A nanobody against the ribonuclease VapC

The target was the ribonuclease VapC from Acidobacteriota: MTVERALSFVDTNVLVYAFDRSNSPKKQVAQRLMNELMEEDRLRVSTQVLQELFVTLTRKVSQRCSSEEALAVLEDLTAWPLMVVADAAIRSAVRLADQAELSFWDALVVVAAARSGAAVLYTEDLNDGQEILGVRISNPFAG

The starting design was a 113-residue nanobody: QVQLVESGGGLVQPGRSLRLSCAASGYELIYGSQAWYRQAPGKQRELVASIRLFGVTNYADSVKGRFTISRDNGKNTVYLQMNSLKPEDTAVYYCNVDQGKYWGQGTQVTVSS

Co-folded model of the target and the binder:
């Protein structure tokens, strides 16, 4: 039918907006997206996303949360399938980064999305509408 | 220093409604899951409703369609709207934060004619 029903991987930069302490439009979009994916059992994330989320929520955002609060977030997210980034995914990301002229970290997100079985990767950082490794890049804030 | 303050319990007639509130301090509810449990005399504490990250909800079969859990992150408060109350709903209701880590002291709900 549409890609909106597909297994979908959510990158850290989208997920962080769902925890924004203000009432921004991006927060609302991110929260609705996460709710939809979680309710329909379509959400995919990786260990890299969890690691980046922890650092971002505890250290980088203006209204930081405690480690206990961040851990509660991580524990809740792991109720959905978690793609564990291991050596094979890392090697694939090195090759992809060279082939597609991506940063290693962006390549690793794409590889993790593909290996998780996701058809869609929600992210701000890559070109909206592009397809990489059979995964369609979608910026949920575009428009 | 996490504190959970429950309110809204009381004595009501069957078929009426109550709204329970659980206000949290020392912990921002946006970062976790919350739940309402209940315990009737002589029975085990049972899950009534839960709300996870981003508003994903779950309900015990006995309350589906009658009870609604919700969260207001701006007020750092989780609610339980209880409609069409039955005598079987009589219990002490407990607010829970972070999957069993933090508990309120409970609020009594009694449904009796």
């Amino acid at each position: 039918m549409t890609v909106e029903r597909a297994l979908s991987f959510v990158d850290t930069n989208v997920l962080v907006y769902a925890f924004d302490r203000s009432n921004s439009p991006k927060k609302q979009v991110a929260q609705r997206l996460m709710n939809e994916l979680m309710e329909e059992d379509r959400l995919r994330v990786s260990t890299q996303v969890l690691q980046e989320l922890f650092v971002t929520l505890t250290r980088k955002v203006s209204q930081r949360c405690s480690s206990e609060e961040a851990l509660a977030v991580l524990e809740d997210l792991t109720a959905w399938p978690l793609m564990v980034v291991a050596d094979a995914a890392i090697r694939s990301a090195v090759r992809l980064a060279d082939q597609a002229e991506l940063s290693f970290w962006d390549a690793l997100v794409v590889v993790a999305a593909a290996r998780s079985g996701a058809a869609v990767l929600y992210t701000e950082d890559l070109n909206d509408g592009q397809e990489i490794l059979g995964v369609r890049i979608s910026n949920p804030f575009a428009g | 220093q996490v504190q959970l303050v429950e309110s809204g319990g009381g004595l009501v007639q069957p078929g009426r409604s109550l709204r329970l509130s659980c206000a949290a301090s020392g912990y921002e509810l946006i970062y976790g899951s919350q739940a309402w449990y209940r315990q009737a005399p002589g029975k085990q504490r049972e899950l009534v409703a839960s709300i996870r990250l981003f508003g994903v909800t779950n309900y015990a079969d006995s309350v589906k369609g009658r009870f609604t859990i919700s969260r207001d992150n701006g007020k750092n408060t989780v609610y339980l709207q209880m409609n069409s109350l039955k005598p079987e709903d009589t219990a002490v209701y407990y607010c829970n934060v972070d999957q069993g880590k933090y508990w309120g002291q409970g609020t009594q709900v009694t449904v009796s004619s």

Residues are numbered sequentially along each chain, without an antibody scheme. Every structure and every effect on binding described here came from computation, not experiment.

The nanobody sat against a largely helical surface. From CDR2, Leu53 and Phe54 covered a hydrophobic patch around target Phe19, Val56 lay against target Met38 and Glu39, and Arg52 formed a salt bridge with target Asp76. From CDR1, Tyr31 touched target Phe19, Cys65, Glu69 and Val73, while Glu28 paired with target Arg21. In CDR3, Tyr102 hydrogen-bonded to target Glu68, and Asp98 lay near the like-charged target Glu75. This design was the first lead, and each step altered the current lead.

Step 1. For p.Tyr31Val/p.Val56Trp, predicted binding was greatly weakened relative to the current lead. No reliable pose emerged. Valine may have been too short to replace the Tyr31 ring in CDR1, or tryptophan too bulky beside target Met38 and Glu39.

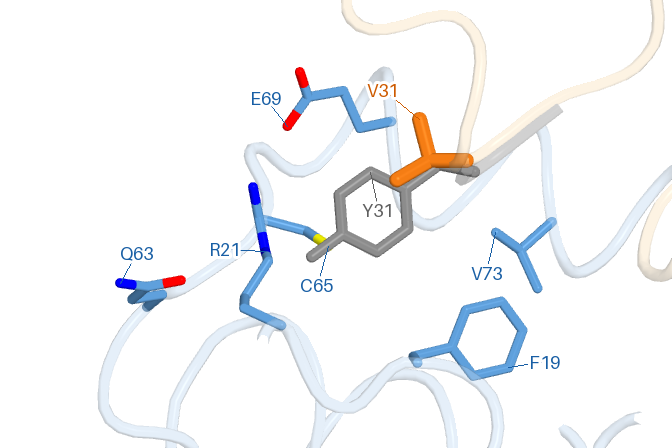
Binder p.Tyr31Val near target Phe19, Cys65, Glu69 and Val73, with the old side chain gray, the new one orange and target residues blue. Dashes in these pictures mark polar contacts in a single prediction; the discussion ignores those that don't recur across predictions.

Step 2. Put simply, p.Gly55Ser/p.Val56Tyr made the modelled binder stick less tightly. In CDR2, Ser55 gained a backbone hydrogen bond to target Asn35, and Tyr56 reached target Trp80 while keeping valine's contacts. These additions did not explain the decline.

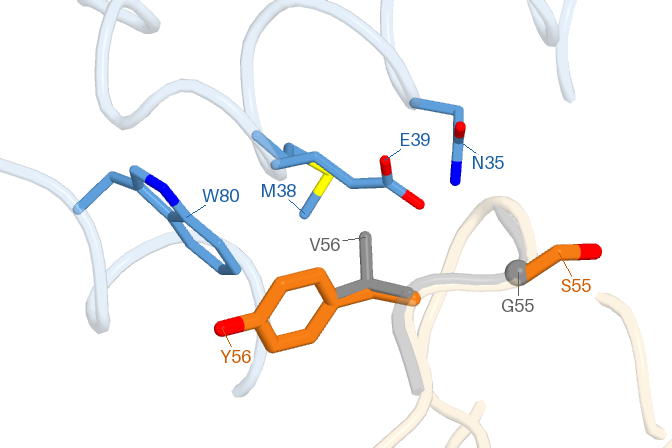
Binder p.Gly55Ser/p.Val56Tyr near target Asn35, Met38, Glu39 and Trp80.

Step 3. As far as predicted binding went, p.Gly32Val/p.Phe54Leu was highly detrimental. The complex could not be modelled with confidence. Gly32 in CDR1 had only grazed target Ala72, whereas Phe54 had nestled among target Leu15, Ala18, Phe19, Met34, Asn35 and Met38. Stiffening CDR1 or removing that ring could have been responsible.

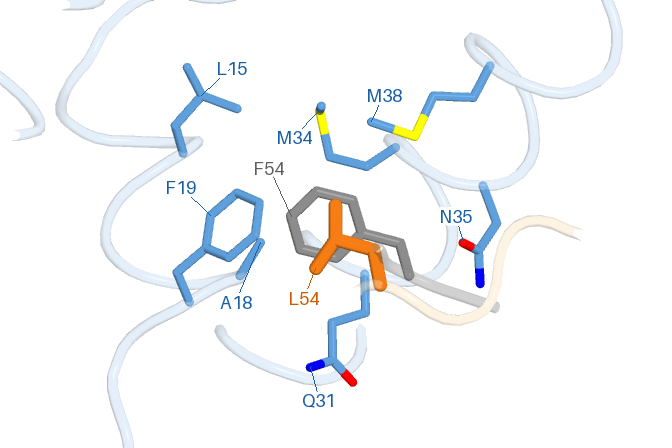
Binder p.Phe54Leu near target Leu15, Ala18, Phe19, Met34 and Met38.

Step 4. On a quick computed pass, p.Arg52Met/p.Phe54Met seemed to hurt binding badly. No dependable pose was found. Methionine could offer neither the charge of Arg52 toward target Asp76 nor the flat face of Phe54, and the two effects could not be separated.

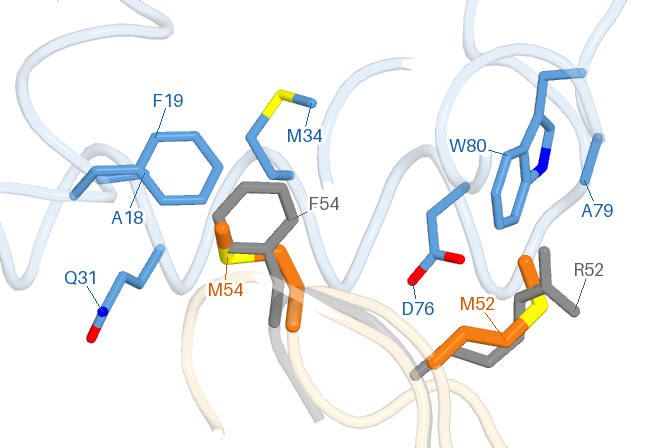
Binder p.Arg52Met/p.Phe54Met near target Phe19, Met34, Asp76 and Trp80.

Step 5. Predicted affinity following p.Tyr27Arg/p.Leu53Arg turned out far lower. The binder's placement became uncertain. Tyr27 in CDR1 had rested against target Glu69, and Leu53 against target Phe19, Val73, Asp76 and Leu77. Burying a charge in that mostly nonpolar second site was a plausible cost.

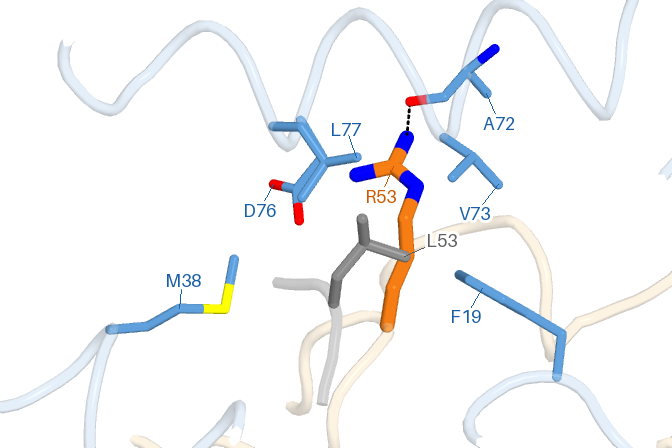
Binder p.Leu53Arg near target Phe19, Val73, Asp76 and Leu77.

Step 6. With p.Ile30Met/p.Leu53Phe, computed binding weakened sharply. There was no trustworthy pose to inspect. Ile30 in CDR1 and Leu53 had both touched target Phe19. Their replacements were also hydrophobic, which suggested that shape mattered as well as greasiness.

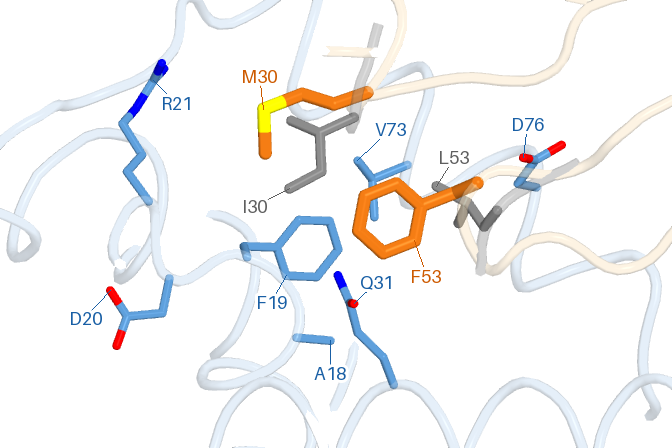
Binder p.Ile30Met/p.Leu53Phe near target Phe19, Arg21, Val73 and Asp76.

Step 7. In short, p.Glu28Lys/p.Val56Tyr was predicted to loosen the binder's hold. Lys28 kept the backbone hydrogen bond to target Glu69 but replaced the salt bridge to target Arg21 with a likely repulsion. Tyr56 lost valine's contact with target Met38, and Phe54 stopped packing against target Asn35. A new hydrogen bond from Tyr31 to target Arg21 apparently did not compensate.

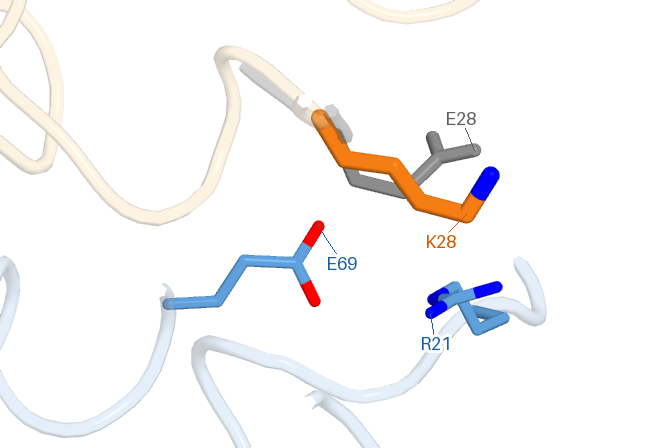
Binder p.Glu28Lys near target Arg21 and Glu69.

Step 8. For modelled binding, p.Tyr31Phe/p.Phe54Tyr was severely detrimental. No convincing complex formed, although the substitutions merely removed a hydroxyl from one ring and added one to another. A polar group may have fitted poorly near target Leu15 and Met34, though the change at binder position 31 could also have mattered.

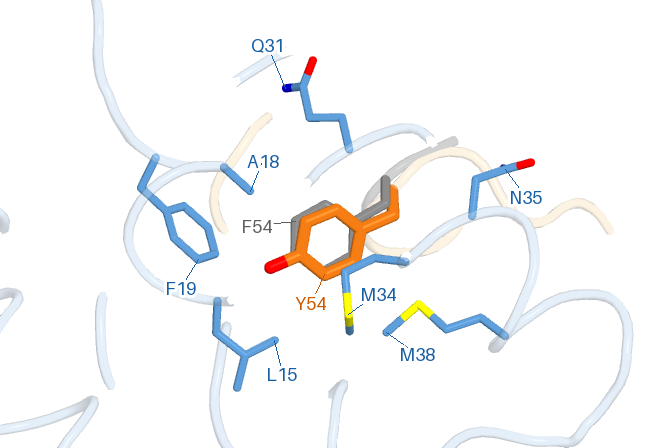
Binder p.Phe54Tyr near target Leu15, Ala18, Phe19 and Met34.

Step 9. At a glance, p.Tyr31Gln/p.Phe54Leu seemed to hurt predicted binding greatly. The pose was unresolved. Both aromatic rings had flanked target Phe19, and removing them together probably left too little nonpolar contact.

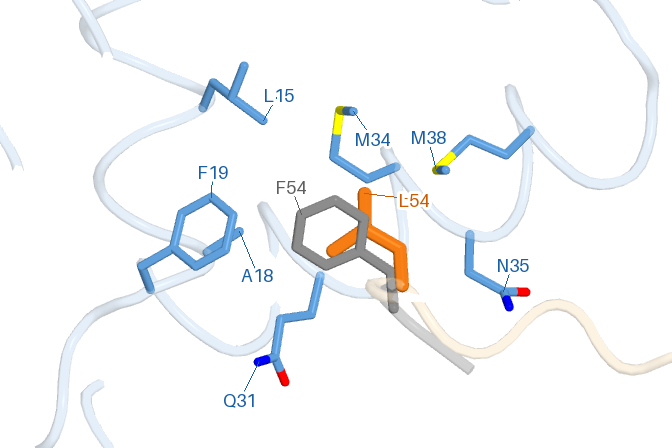
Binder p.Phe54Leu, with the variant laid onto the earlier design's pose, near target Leu15, Phe19, Met34 and Met38.

Step 10. Expected affinity after p.Ile30Phe/p.Val56Gln came out lower. Phe30 added target Arg21 to its contact with target Phe19, and Gln56 kept valine's partners. However, Arg52, Leu53 and Phe54 lost packing against target Asp76, Leu77 and Asn35, respectively, suggesting that CDR2 sat less snugly.

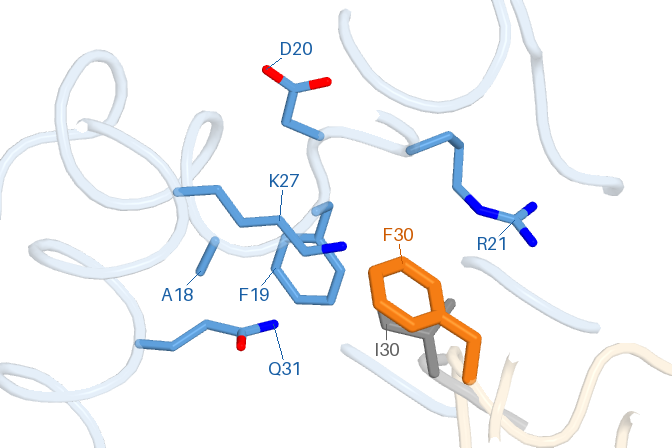
Binder p.Ile30Phe near target Ala18, Phe19 and Arg21.

Step 11. For p.Tyr27Phe/p.Gly32Asn, the predicted call was much weaker binding. Phe27 still met target Glu69, Asn32 only brushed target Ala72, as glycine had, and Tyr31 gained a hydrogen bond to target Arg21. The contacts did not account for the drop. Together with step 3, it hinted that CDR1 needed glycine's backbone freedom.

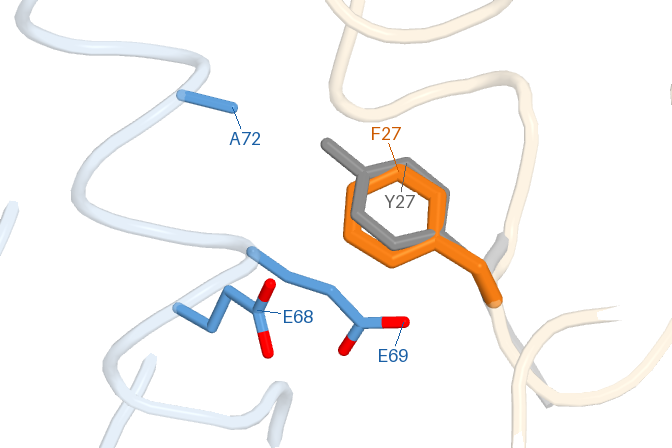
Binder p.Tyr27Phe near target Glu68, Glu69 and Ala72.

Step 12. Put simply, p.Leu53Ile/p.Gly55Asp made the modelled binder stick more tightly. Ile53 traded target Phe19 and Val73 for Met38, while retaining target Leu77 and its backbone hydrogen bond to target Asp76. Asp55 gained a backbone hydrogen bond to target Asn35, against which Phe54 no longer packed. Ser55 had made the same bond in step 2, so isoleucine's shape may have contributed, though neither substitution was tested alone. Both entered the current lead.

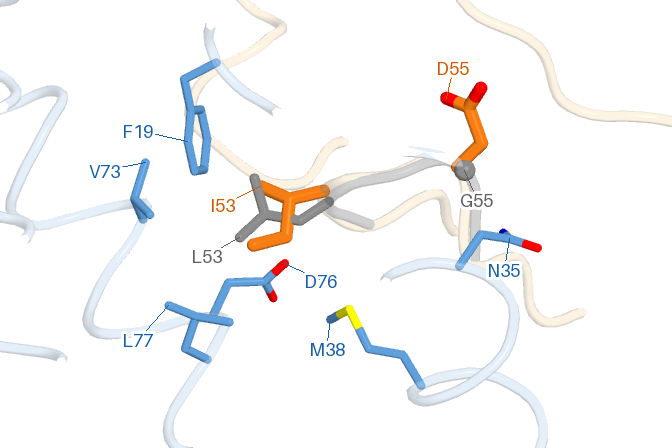
Binder p.Leu53Ile/p.Gly55Asp near target Phe19, Asn35, Met38, Asp76 and Leu77.

Step 13. As far as computed binding went, p.Arg52Lys/p.Gln99Arg was beneficial. Lys52 stayed against target Asp76 and Trp80 but lost the salt bridge. In CDR3, where Gln99 had scarcely reached target Asp76, Arg99 formed salt bridges with target Glu75 and Asp76 and hydrogen-bonded to the backbone of the former. Binder Ser33 also gained a hydrogen bond to target Asp76, while Tyr31 lost its backbone bond to target Val73. Better charge pairing was the likely explanation, and both substitutions were carried forward.

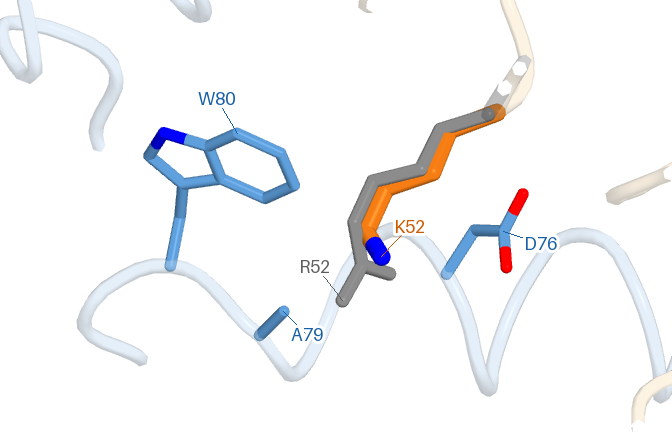
Binder p.Arg52Lys near target Asp76, Ala79 and Trp80.

Step 14. On a quick pass, p.Lys52Arg/p.Phe54Val seemed roughly neutral for predicted binding. Arg52 restored its salt bridge to target Asp76. Val54 gave up target Leu15, Ala18, Phe19 and Met38, touching target Gln31, Met34 and Asn35. Meanwhile Ile53 reached target Phe19, and Tyr31 regained its backbone bond to target Val73. Gains may have offset losses, so the ring was not indispensable in this setting. The current lead stood.

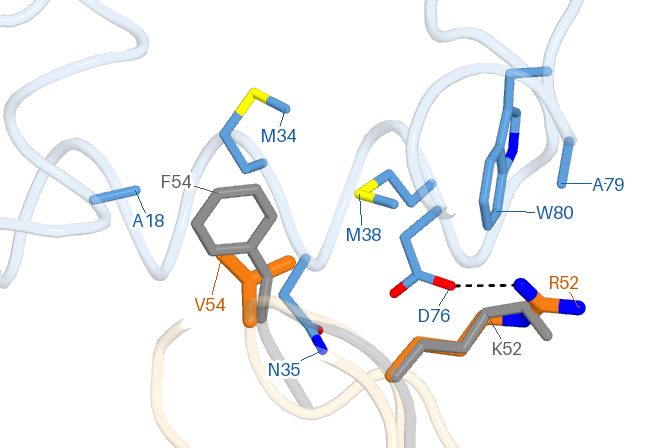
Binder p.Lys52Arg/p.Phe54Val near target Met34, Asn35, Asp76 and Trp80.

Step 15. Predicted affinity following p.Glu28Val/p.Ser33Thr turned out higher. Val28 gave up the salt bridge to target Arg21 but kept the backbone hydrogen bond to target Glu69. Thr33, also in CDR1, preserved serine's hydrogen bond to target Asp76 and added a backbone one. Ile53 regained target Val73, while Ile30 left target Phe19. A firmer hold on target Asp76 may have outweighed the losses, and both substitutions joined the current lead.

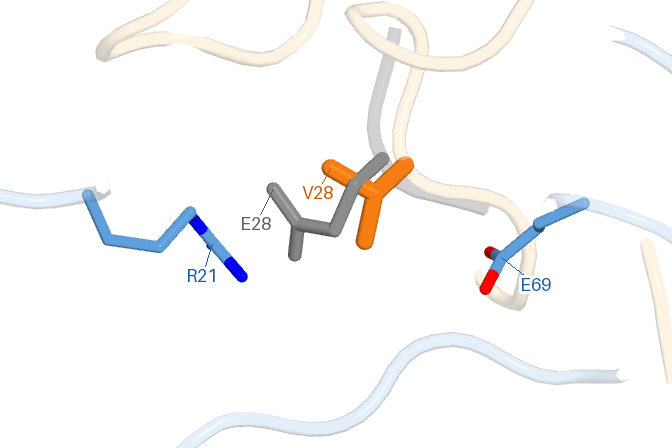
Binder p.Glu28Val near target Arg21 and Glu69.

Step 16. With p.Thr33Tyr/p.Val56Ile, computed binding was greatly weakened. No credible pose remained. Tyrosine was probably too long to reproduce threonine's bonds to target Asp76, and isoleucine may have crowded the site Val56 occupied against target Met38, Glu39 and Trp80.

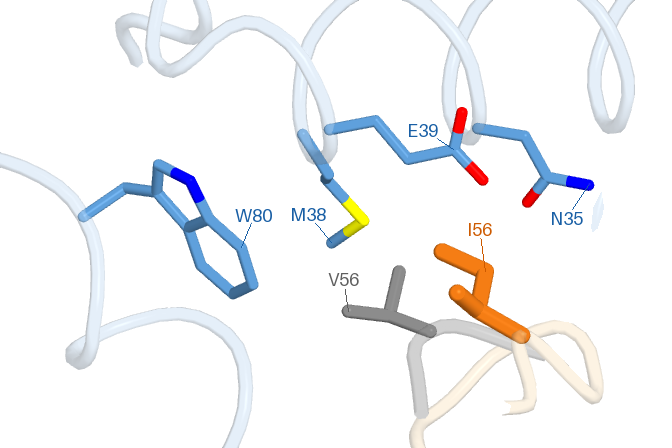
Binder p.Val56Ile near target Met38, Glu39 and Trp80.

Step 17. In short, p.Tyr27Ala/p.Phe54Val was predicted to make the binder stick far less tightly. Its position could not be established. Tyr27 had lain against target Glu68 and Glu69, and Phe54 in the hydrophobic patch. Val54 had been tolerated alongside Arg52 in step 14, so either losing Tyr27 or the different background may have made the difference.

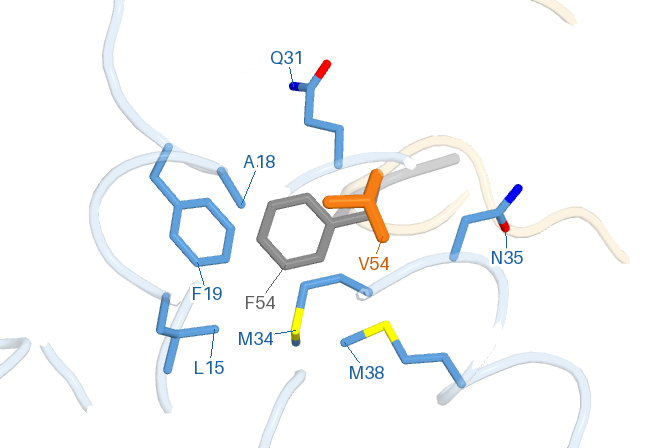
Binder p.Phe54Val near target Leu15, Ala18, Phe19, Met34 and Met38.

The best design came from step 15 and carried p.Glu28Val/p.Ser33Thr/p.Arg52Lys/p.Leu53Ile/p.Gly55Asp/p.Gln99Arg. It was predicted to bind far better than the start, with a confidently modelled interface.

Its sequence was: QVQLVESGGGLVQPGRSLRLSCAASGYVLIYGTQAWYRQAPGKQRELVASIKIFDVTNYADSVKGRFTISRDNGKNTVYLQMNSLKPEDTAVYYCNVDRGKYWGQGTQVTVSS

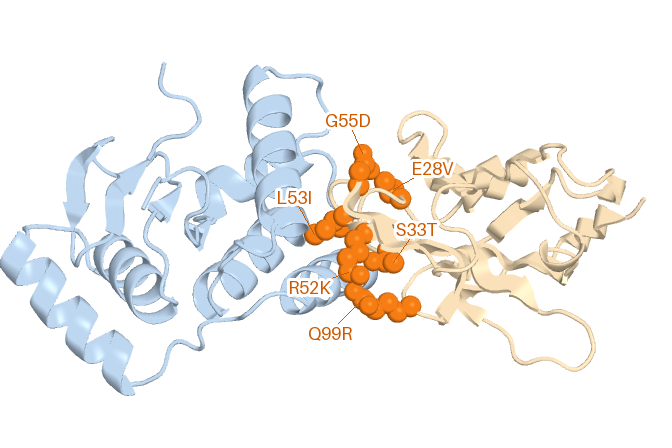
The whole final complex, with the target pale blue, the binder pale orange and side chains that differ from the start as orange spheres.

The predictions favored a binder that covered the target's hydrophobic patch and complemented the acids beside it. On the nonpolar side, that meant an aliphatic Ile53 against target Phe19, Met38, Val73 and Leu77, with Phe54 toward target Leu15 and Met34, Tyr31 over target Phe19 and Val73, and a compact Val56. On the acidic side, it meant a small hydrogen-bonding Thr33 and a positive Arg99 at target Asp76, with a long basic residue at binder position 52 beside target Trp80. Tyr27, Lys101 and Tyr102 met target Glu68. Asp55 accompanied a gain, and the salt bridge to target Arg21 appeared dispensable.

The predictions disfavored designs with larger residues at binder positions 32 or 56, tyrosine at 33, arginine or phenylalanine at 53, lysine facing target Arg21, or replacements for Tyr27 and Tyr31. Replacing Phe54 was tolerated in just one setting. Because every substitution came paired with another, these preferences remained inferences about combinations.